# Helical minibinder recognition of ribosomal protein L7/L12

The target is ribosomal protein L7/L12 from Clostridium, a part of the ribosomal stalk that helps recruit translation factors. The sequence used may represent only one domain.

Target sequence: MRYNMDYLILCVIVLYISILTNKIDSLQKHITRMNSNLIKIAKQVGIPEDPLDDELKSIIDKDGKIKAIKKCREVTGFGLKEAKDYVDNLK

Starting minibinder, 76 residues: SPSLEERADALLAVVKRMGNPDLIDLAQDMFDEALAARRRARRHHHHHDDDDADAADEQLEEVIETIQDLVRAELQ

Computed backbone of the complex, before any changes:
């Protein structure tokens, strides 16, 4: 029957979306754990500064905050708000 | 109340009068990107894709608010 087919299609779509959402969440958690581990390793080996932070601070001093935000977005791929917040929180 | 597009256009007009070429370029790029995303989301108006349209509206509103903050900082 056509009505049973429509319900089956909707169920498959909902299940597929649920599976994709779970995979996205798992990947985000994995990325978060990797980043946390990278920070721990950087502290142990004594990496003194992030080269991006030094570059952004130089741009702020020379050309202003707007240019630093533009550079941050180019390097990181951050959204506008994230790049602004990153630049505002240097130091 | 004015639409998000009207708010973006008004804010861009203010930004252009301020004369900072870096802020003008940034604001134009961000509004063009956010408005293009809204246009893509609205193509699916015959189906139940309200989540995509809501996400595009939230993105545009965030860009507006962030540009407003940059404008306020520039005026100080």
């Amino acid at each position: 029957m056509r009505y049973n087919m429509d319900y089956l299609i909707l169920c498959v779509i909902v299940l597929y979306i649920s599976i994709l959402t779970n995979k996205i969440d798992s990947l985000q958690k994995h990325i978060t754990r990797m980043n946390s581990n990278l920070i721990k390793i950087a502290k142990q080996v004594g990496i003194p500064e992030d080269p991006l932070d030094d570059e952004l601070k130089s741009i702020i001093d020379k050309d202003g905050k707007i240019k630093a935000i533009k550079k941050c977005r180019e390097v990181t791929g951050f959204g506008l708000k994230e790049a602004k917040d990153y630049v505002d929180n240097l130091k | 109340s004015p639409s998000l597009e009207e708010r973006a256009d008004a804010l861009l007009a203010v930004v252009k009068r301020m004369g900072n070429p870096d802020l003008i370029d940034l604001a134009q790029d961000m509004f063009d990107e956010a408005l293009a995303a809204r246009r893509r989301a609205r193509r699916h108006h015959h189906h139940h894709d309200d989540d995509d349209a809501d996400a595009a509206d939230e993105q545009l509103e965030e860009v507006i608010e962030t540009i407003q903050d940059l404008v306020r900082a520039e005026l100080q």

The site is helical, with the target's hydrophobic I66, I69 and L80 set among its basic K67, K70, R73, K81 and K84. The starting binder meets it with helices 2 and 3. Binder L23, L26, M30, T66, I67 and L70 cover the hydrophobic patch, while D25 and E33 form salt bridges with target K70 and R73, respectively.

Every structure and every effect on binding described here is a computational prediction, not a measurement. Each variant is made from, and compared with, the best design so far, and swaps always refer to binder residues.

## 1. L23->E + V63->F + T66->R + A73->W

The combination L23->E + V63->F + T66->R + A73->W is predicted to be strongly deleterious, and no reliable complex emerges. In the starting binder, L23 rests on target I66 and T66 on target L80 and K84, while V63 and A73 only graze the site. A charge beside isoleucine or an arginine beside lysine could be costly, but the four effects cannot be separated.

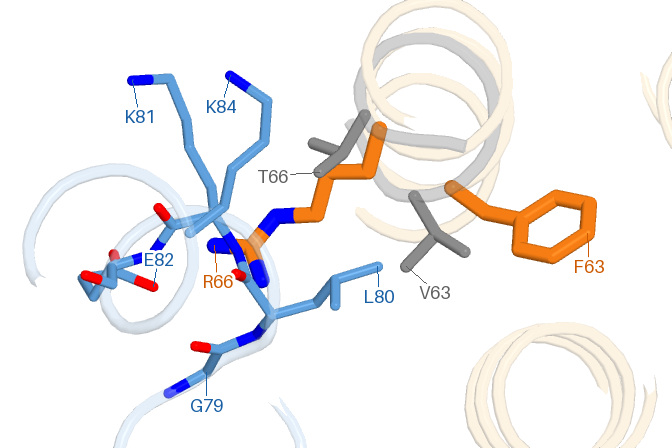
T66->R and V63->F are overlaid on the earlier pose, with old side chains gray, new ones orange and target residues, including L80, K81 and K84, blue. In every panel, a dashed line is a polar contact in that particular model; the description keeps to bonds found in a majority of the models.

## 2. M30->H + E62->Y + T66->R

With M30->H + E62->Y + T66->R, the binder underperforms badly in silico and has no dependable pose. Binder M30 originally lies against target R73 and L80, and binder E62 against target K81. Removing an acid and adding an arginine probably suits this basic surface poorly, although T66->R again comes with other swaps.

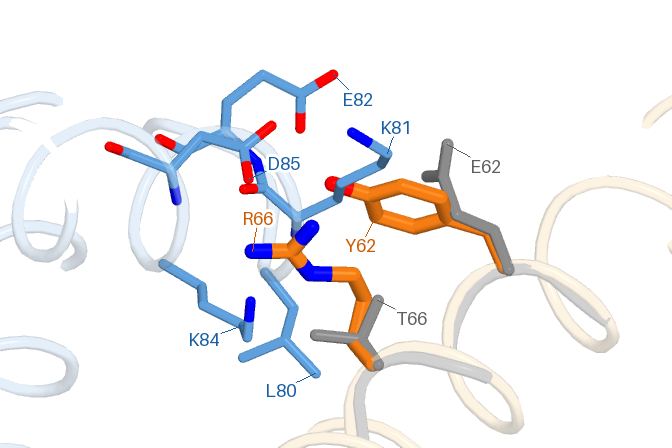
T66->R and E62->Y are superimposed on the earlier pose near target L80, K81, E82 and K84.

## 3. L26->W + E33->D + V63->T + A73->Y

The variant L26->W + E33->D + V63->T + A73->Y outperforms the start in silico and becomes the best design so far. On helix 2, W26 keeps leucine's contacts with target K70 and L80 and extends to I66 and I69. On helix 3, Y73 lies against target K65, I66, I69 and K84 and hydrogen-bonds to D88.

Binder D69 also gains a salt bridge to target K84. Neither D33 nor T63 makes a steady contact, and binder D22 and L23 leave target I66. Broader aromatic packing may outweigh these losses, though no swap is isolated.

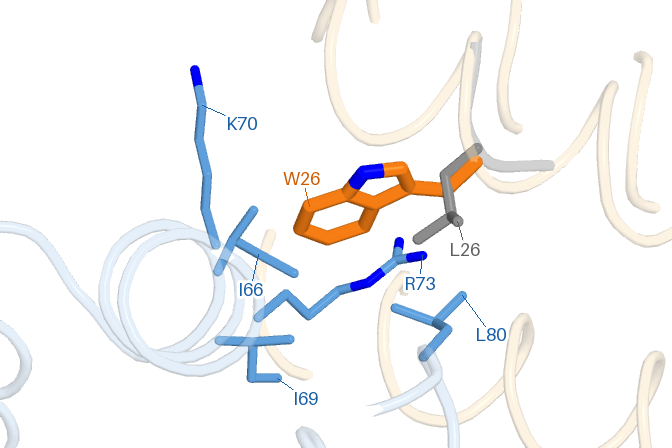
L26->W is shown among target I66, I69, K70 and L80, with the old binder laid onto the new pose.

## 4. W26->L + M30->S + D69->E

Together, W26->L + M30->S + D69->E are predicted to be beneficial, and all three are carried forward. The restored L26 touches target I69, K70 and L80, the small S30 still reaches L80, and E69 preserves the salt bridge to target K84.

Elsewhere on helix 2, D22 returns to target K67, L23 returns to target I66, and D25 pairs with target K70. Smaller side chains may let this helix settle more favorably. The tryptophan is evidently dispensable in this setting.

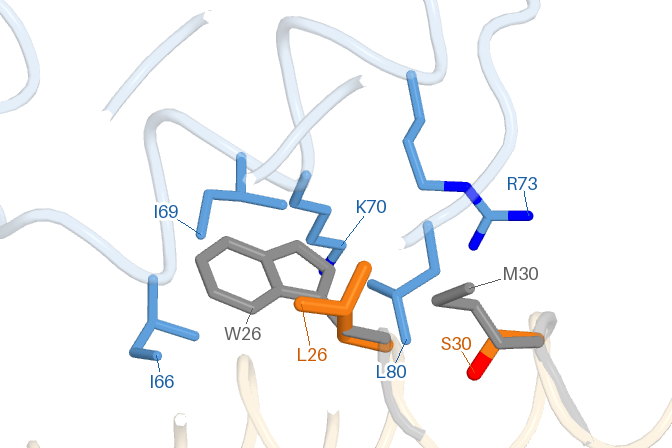
W26->L and M30->S appear near target I69, K70, R73 and L80, with the old binder laid onto the new pose.

## 5. L23->R + L26->A + E69->K

Introducing L23->R + L26->A + E69->K is predicted to be highly deleterious, leaving the binding mode unresolved. The two leucines normally cover target I66, I69 and L80, and binder E69 pairs with target K84. The swaps plausibly strip away nonpolar packing while bringing positive charges toward the target's lysines.

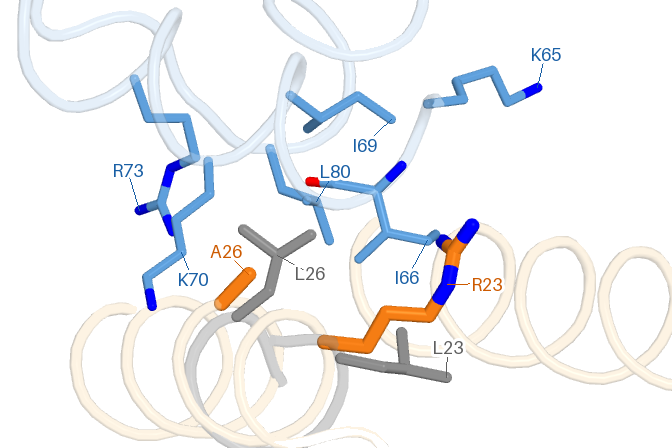
L26->A and L23->R are placed on the earlier pose beside target I66, I69, K70 and L80.

## 6. S30->E + I67->W

The pair S30->E + I67->W underperforms by a wide margin in silico, with no credible docking arrangement. Both original residues touch target L80, one from each binding helix. Glutamate might seem a match for nearby target R73, but a charge or a large ring may be hard to accommodate around the leucine.

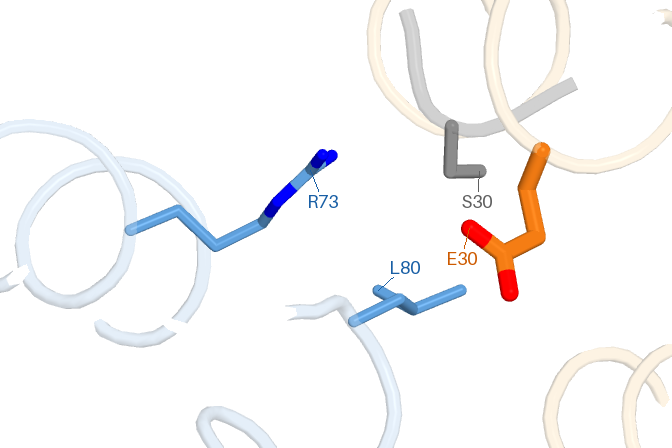
S30->E is shown with target R73 and L80.

## 7. I67->F + E69->Y

For I67->F + E69->Y, the predicted effect is strongly deleterious. Binder F67 still contacts target L80. Binder Y69 lies along target K84 and hydrogen-bonds to K65, but cannot supply the former salt bridge. The lost ion pair or an awkward fit of phenylalanine could be responsible, and these contacts do not say which.

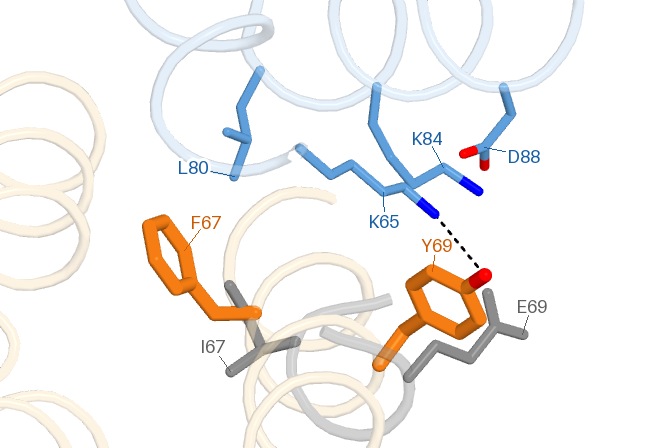
E69->Y and I67->F are drawn with target K65, L80, K84 and D88.

## 8. D22->A + D25->M + T66->M + E74->D

A binder carrying D22->A + D25->M + T66->M + E74->D underperforms severely in silico and cannot be placed with confidence. Before the swaps, binder D22 forms salt bridges with target K67 and K70, and D25 also pairs with K70. Losing both carboxylates is a likely cause. Methionine may also fit poorly where T66 meets target L80 and K84, whereas binder E74 has little contact to lose.

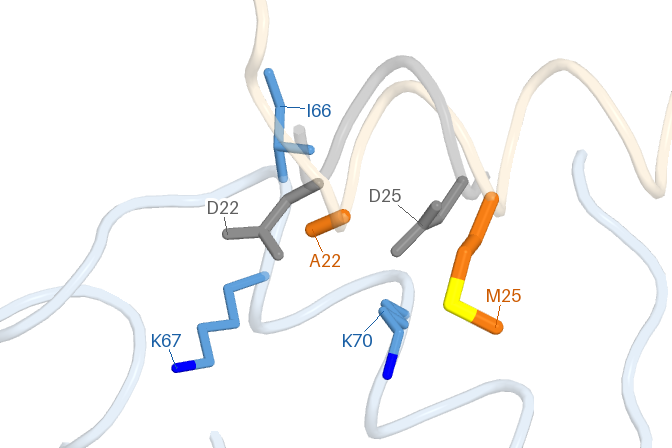
D22->A and D25->M appear alongside target I66, K67 and K70.

## 9. I67->V + Y73->E

The swaps I67->V + Y73->E are predicted to be beneficial, and both enter the best design so far. Where binder Y73 leans on target K65, E73 forms salt bridges with both K65 and K84. Attraction to two lysines presumably offsets its closeness to the target's acidic D88.

The shorter V67 only brushes target L80. Meanwhile, binder D22 and L26 gain target I66, S30 hydrogen-bonds to target R73, and binder L70 loses target I69. Better charge pairing, a small repacking or both could explain the gain.

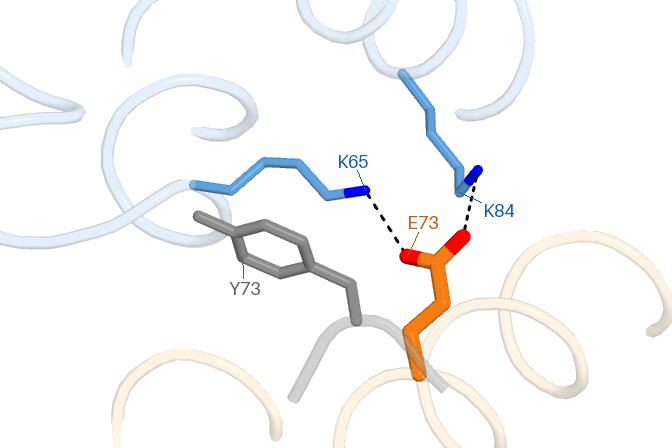
Y73->E is shown with target K65 and K84.

## 10. E69->Q + L70->W

Combining E69->Q + L70->W is predicted to be sharply deleterious. Binder L70 touches target K84, and W70 adds I69 and L80. However, Q69 loses the salt bridge, binder T66 leaves target K81 and K84, and D22 leaves target I66. The large ring may win its own contacts at the expense of others.

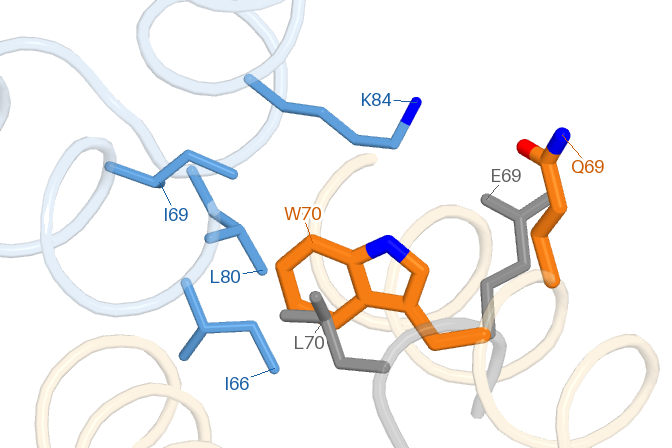
L70->W and E69->Q are seen with target I66, I69, L80 and K84.

## 11. R7->Q + L23->F + E58->A + E69->L

The set R7->Q + L23->F + E58->A + E69->L is predicted to be neutral and is not retained. Binder positions 7 and 58 have no lasting target contact, and F23 takes over leucine's place on target I66.

Binder L69 gives up the salt bridge to target K84, perhaps compensated as binder L70 and E74 reach target I66. That bridge appears expendable, which shifts suspicion in variants 7 and 10 toward the aromatics at binder positions 67 and 70.

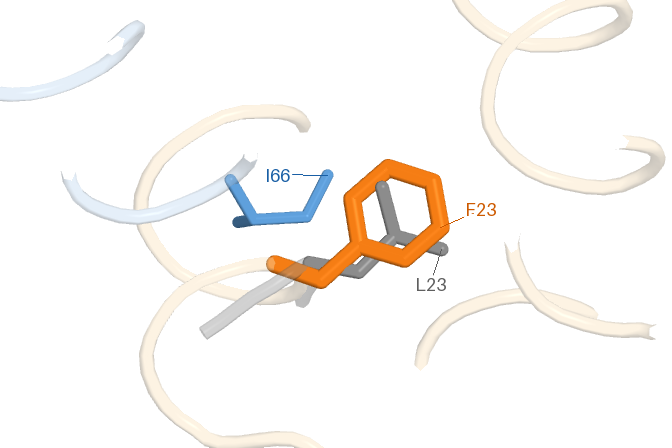
L23->F is drawn beside target I66.

## 12. M18->G + S30->A + E62->S

With M18->G + S30->A + E62->S, performance in silico is essentially unchanged, so the best design so far stands. Binder position 18, on helix 1, makes no steady contact. A30 keeps target L80 but loses the hydrogen bond to R73, which instead pairs with binder D29. S62 largely releases target K81 but also removes an acid from beside target E82. These small gains and losses may cancel.

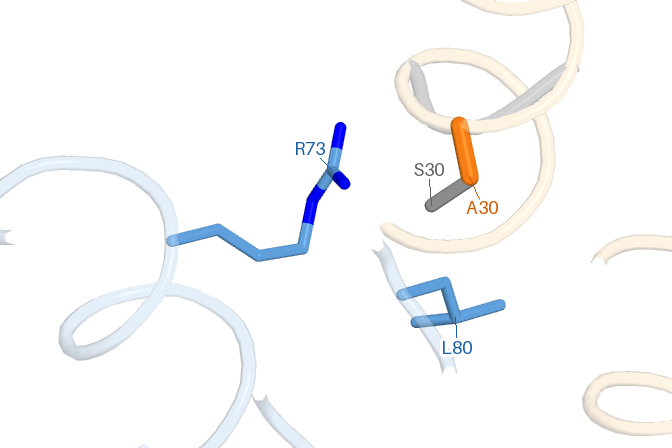
S30->A is shown near target R73 and L80, with the old binder laid onto the new pose.

## 13. L23->K + L26->R + R43->T

The variant L23->K + L26->R + R43->T greatly underperforms in silico and yields no trustworthy complex. Binder R43 has no steady partner on the target, but L23 covers target I66 and L26 spans I66, I69, K70 and L80. As in variant 5, cations seem poor substitutes on a hydrophobic patch ringed by positive charge.

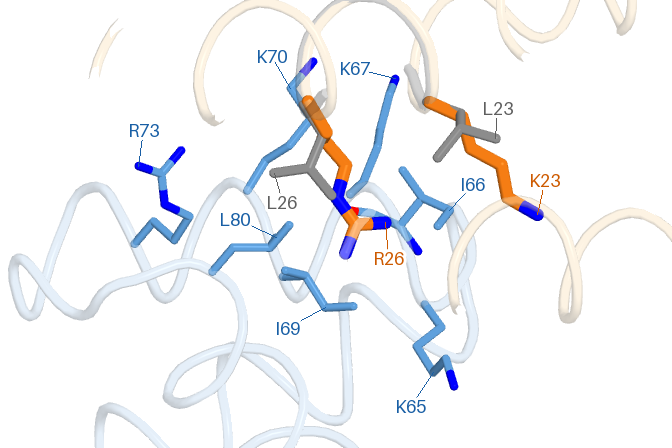
L26->R and L23->K are overlaid on the earlier pose near target I66, I69, K70 and L80.

## 14. D22->W + L70->Y

The double swap D22->W + L70->Y is predicted to be very deleterious, with no well-defined pose. It removes the aspartate that sits against target I66 and K67 and pairs with K70. It also enlarges the binder leucine beside target K84. Lost charge pairing would echo variant 8, and crowding would echo variant 10.

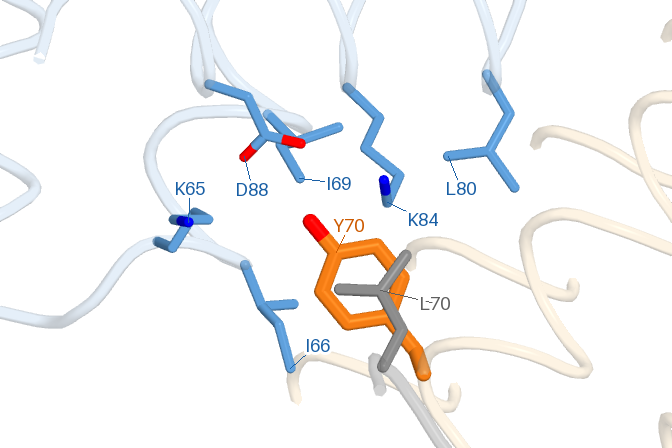
L70->Y appears among target K65, I66, I69, L80 and K84.

## 15. L23->F + R40->K

The predicted effect of L23->F + R40->K is neutral, and neither swap is kept. Binder F23 again rests on target I66, while K40 loses only a glancing contact with target K29. Nearby contacts shift modestly, with binder L70 gaining target I66 as D22 loses it. Position 23 seems to accept either hydrophobic side chain.

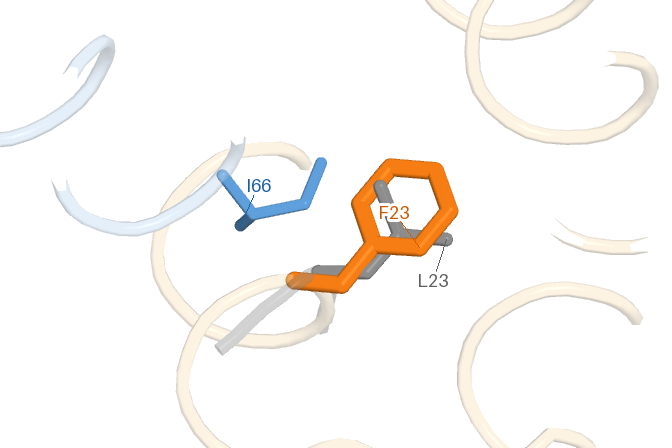
L23->F is shown next to target I66.

## 16. L26->Y + D33->L + R40->F

With L26->Y + D33->L + R40->F, the design underperforms heavily in silico and its placement becomes uncertain. In the best design so far, D33 forms a salt bridge with target R73, which leucine cannot do, and R40 is peripheral. Tyrosine may also bury a hydroxyl where L26 covers the hydrophobic patch. Size alone is an unlikely explanation, since variant 3 accommodates tryptophan there.

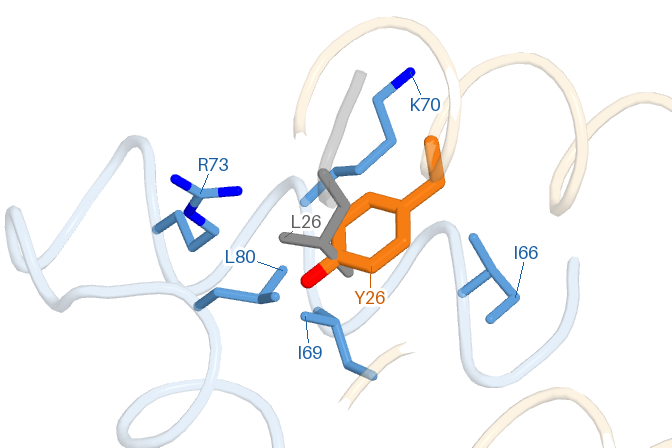
L26->Y is drawn with target I66, I69, K70, R73 and L80.

## What the target asks of a binder

The best design overall is variant 9, which far outperforms the start in silico and has a confidently predicted interface. Its net swaps are M30->S + E33->D + V63->T + I67->V + D69->E + A73->E.

Final sequence: SPSLEERADALLAVVKRMGNPDLIDLAQDSFDDALAARRRARRHHHHHDDDDADAADEQLEETIETVQELVREELQ

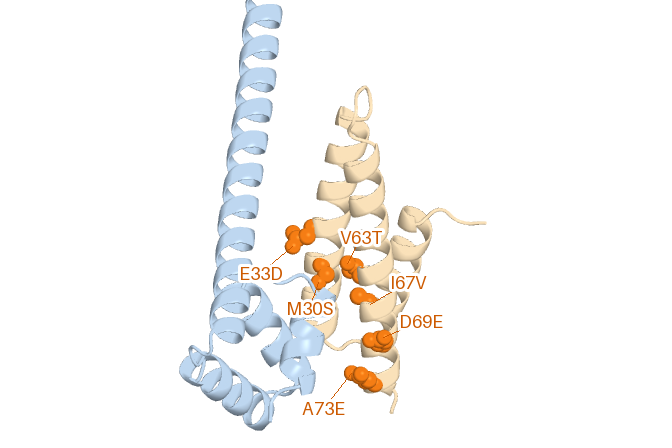
The final complex shows the target in pale blue and the binder in pale orange, with side chains that differ from the start as orange spheres.

The predictions favor a hydrophobic center bordered by acids. On binder helix 2, position 23 suits leucine or phenylalanine against target I66, and leucine at 26 spans target I66, I69 and L80. A small serine or alanine suffices at 30. Around them, binder D22 and D25 pair with target K70, and D33 with target R73.

On helix 3, the predictions favor modest side chains near target L80 and K84: threonine at 66, valine or isoleucine at 67, and leucine at 70. Binder E73 links target K65 and K84, while the acids at 62 and 69 appear replaceable.

The predictions disfavor charge at binder positions 23 and 26, loss of the helix 2 acids, long side chains at 66, and aromatic rings at 67 or 70. Because every variant combines swaps, these preferences remain inferences, firmest where the same pattern recurs.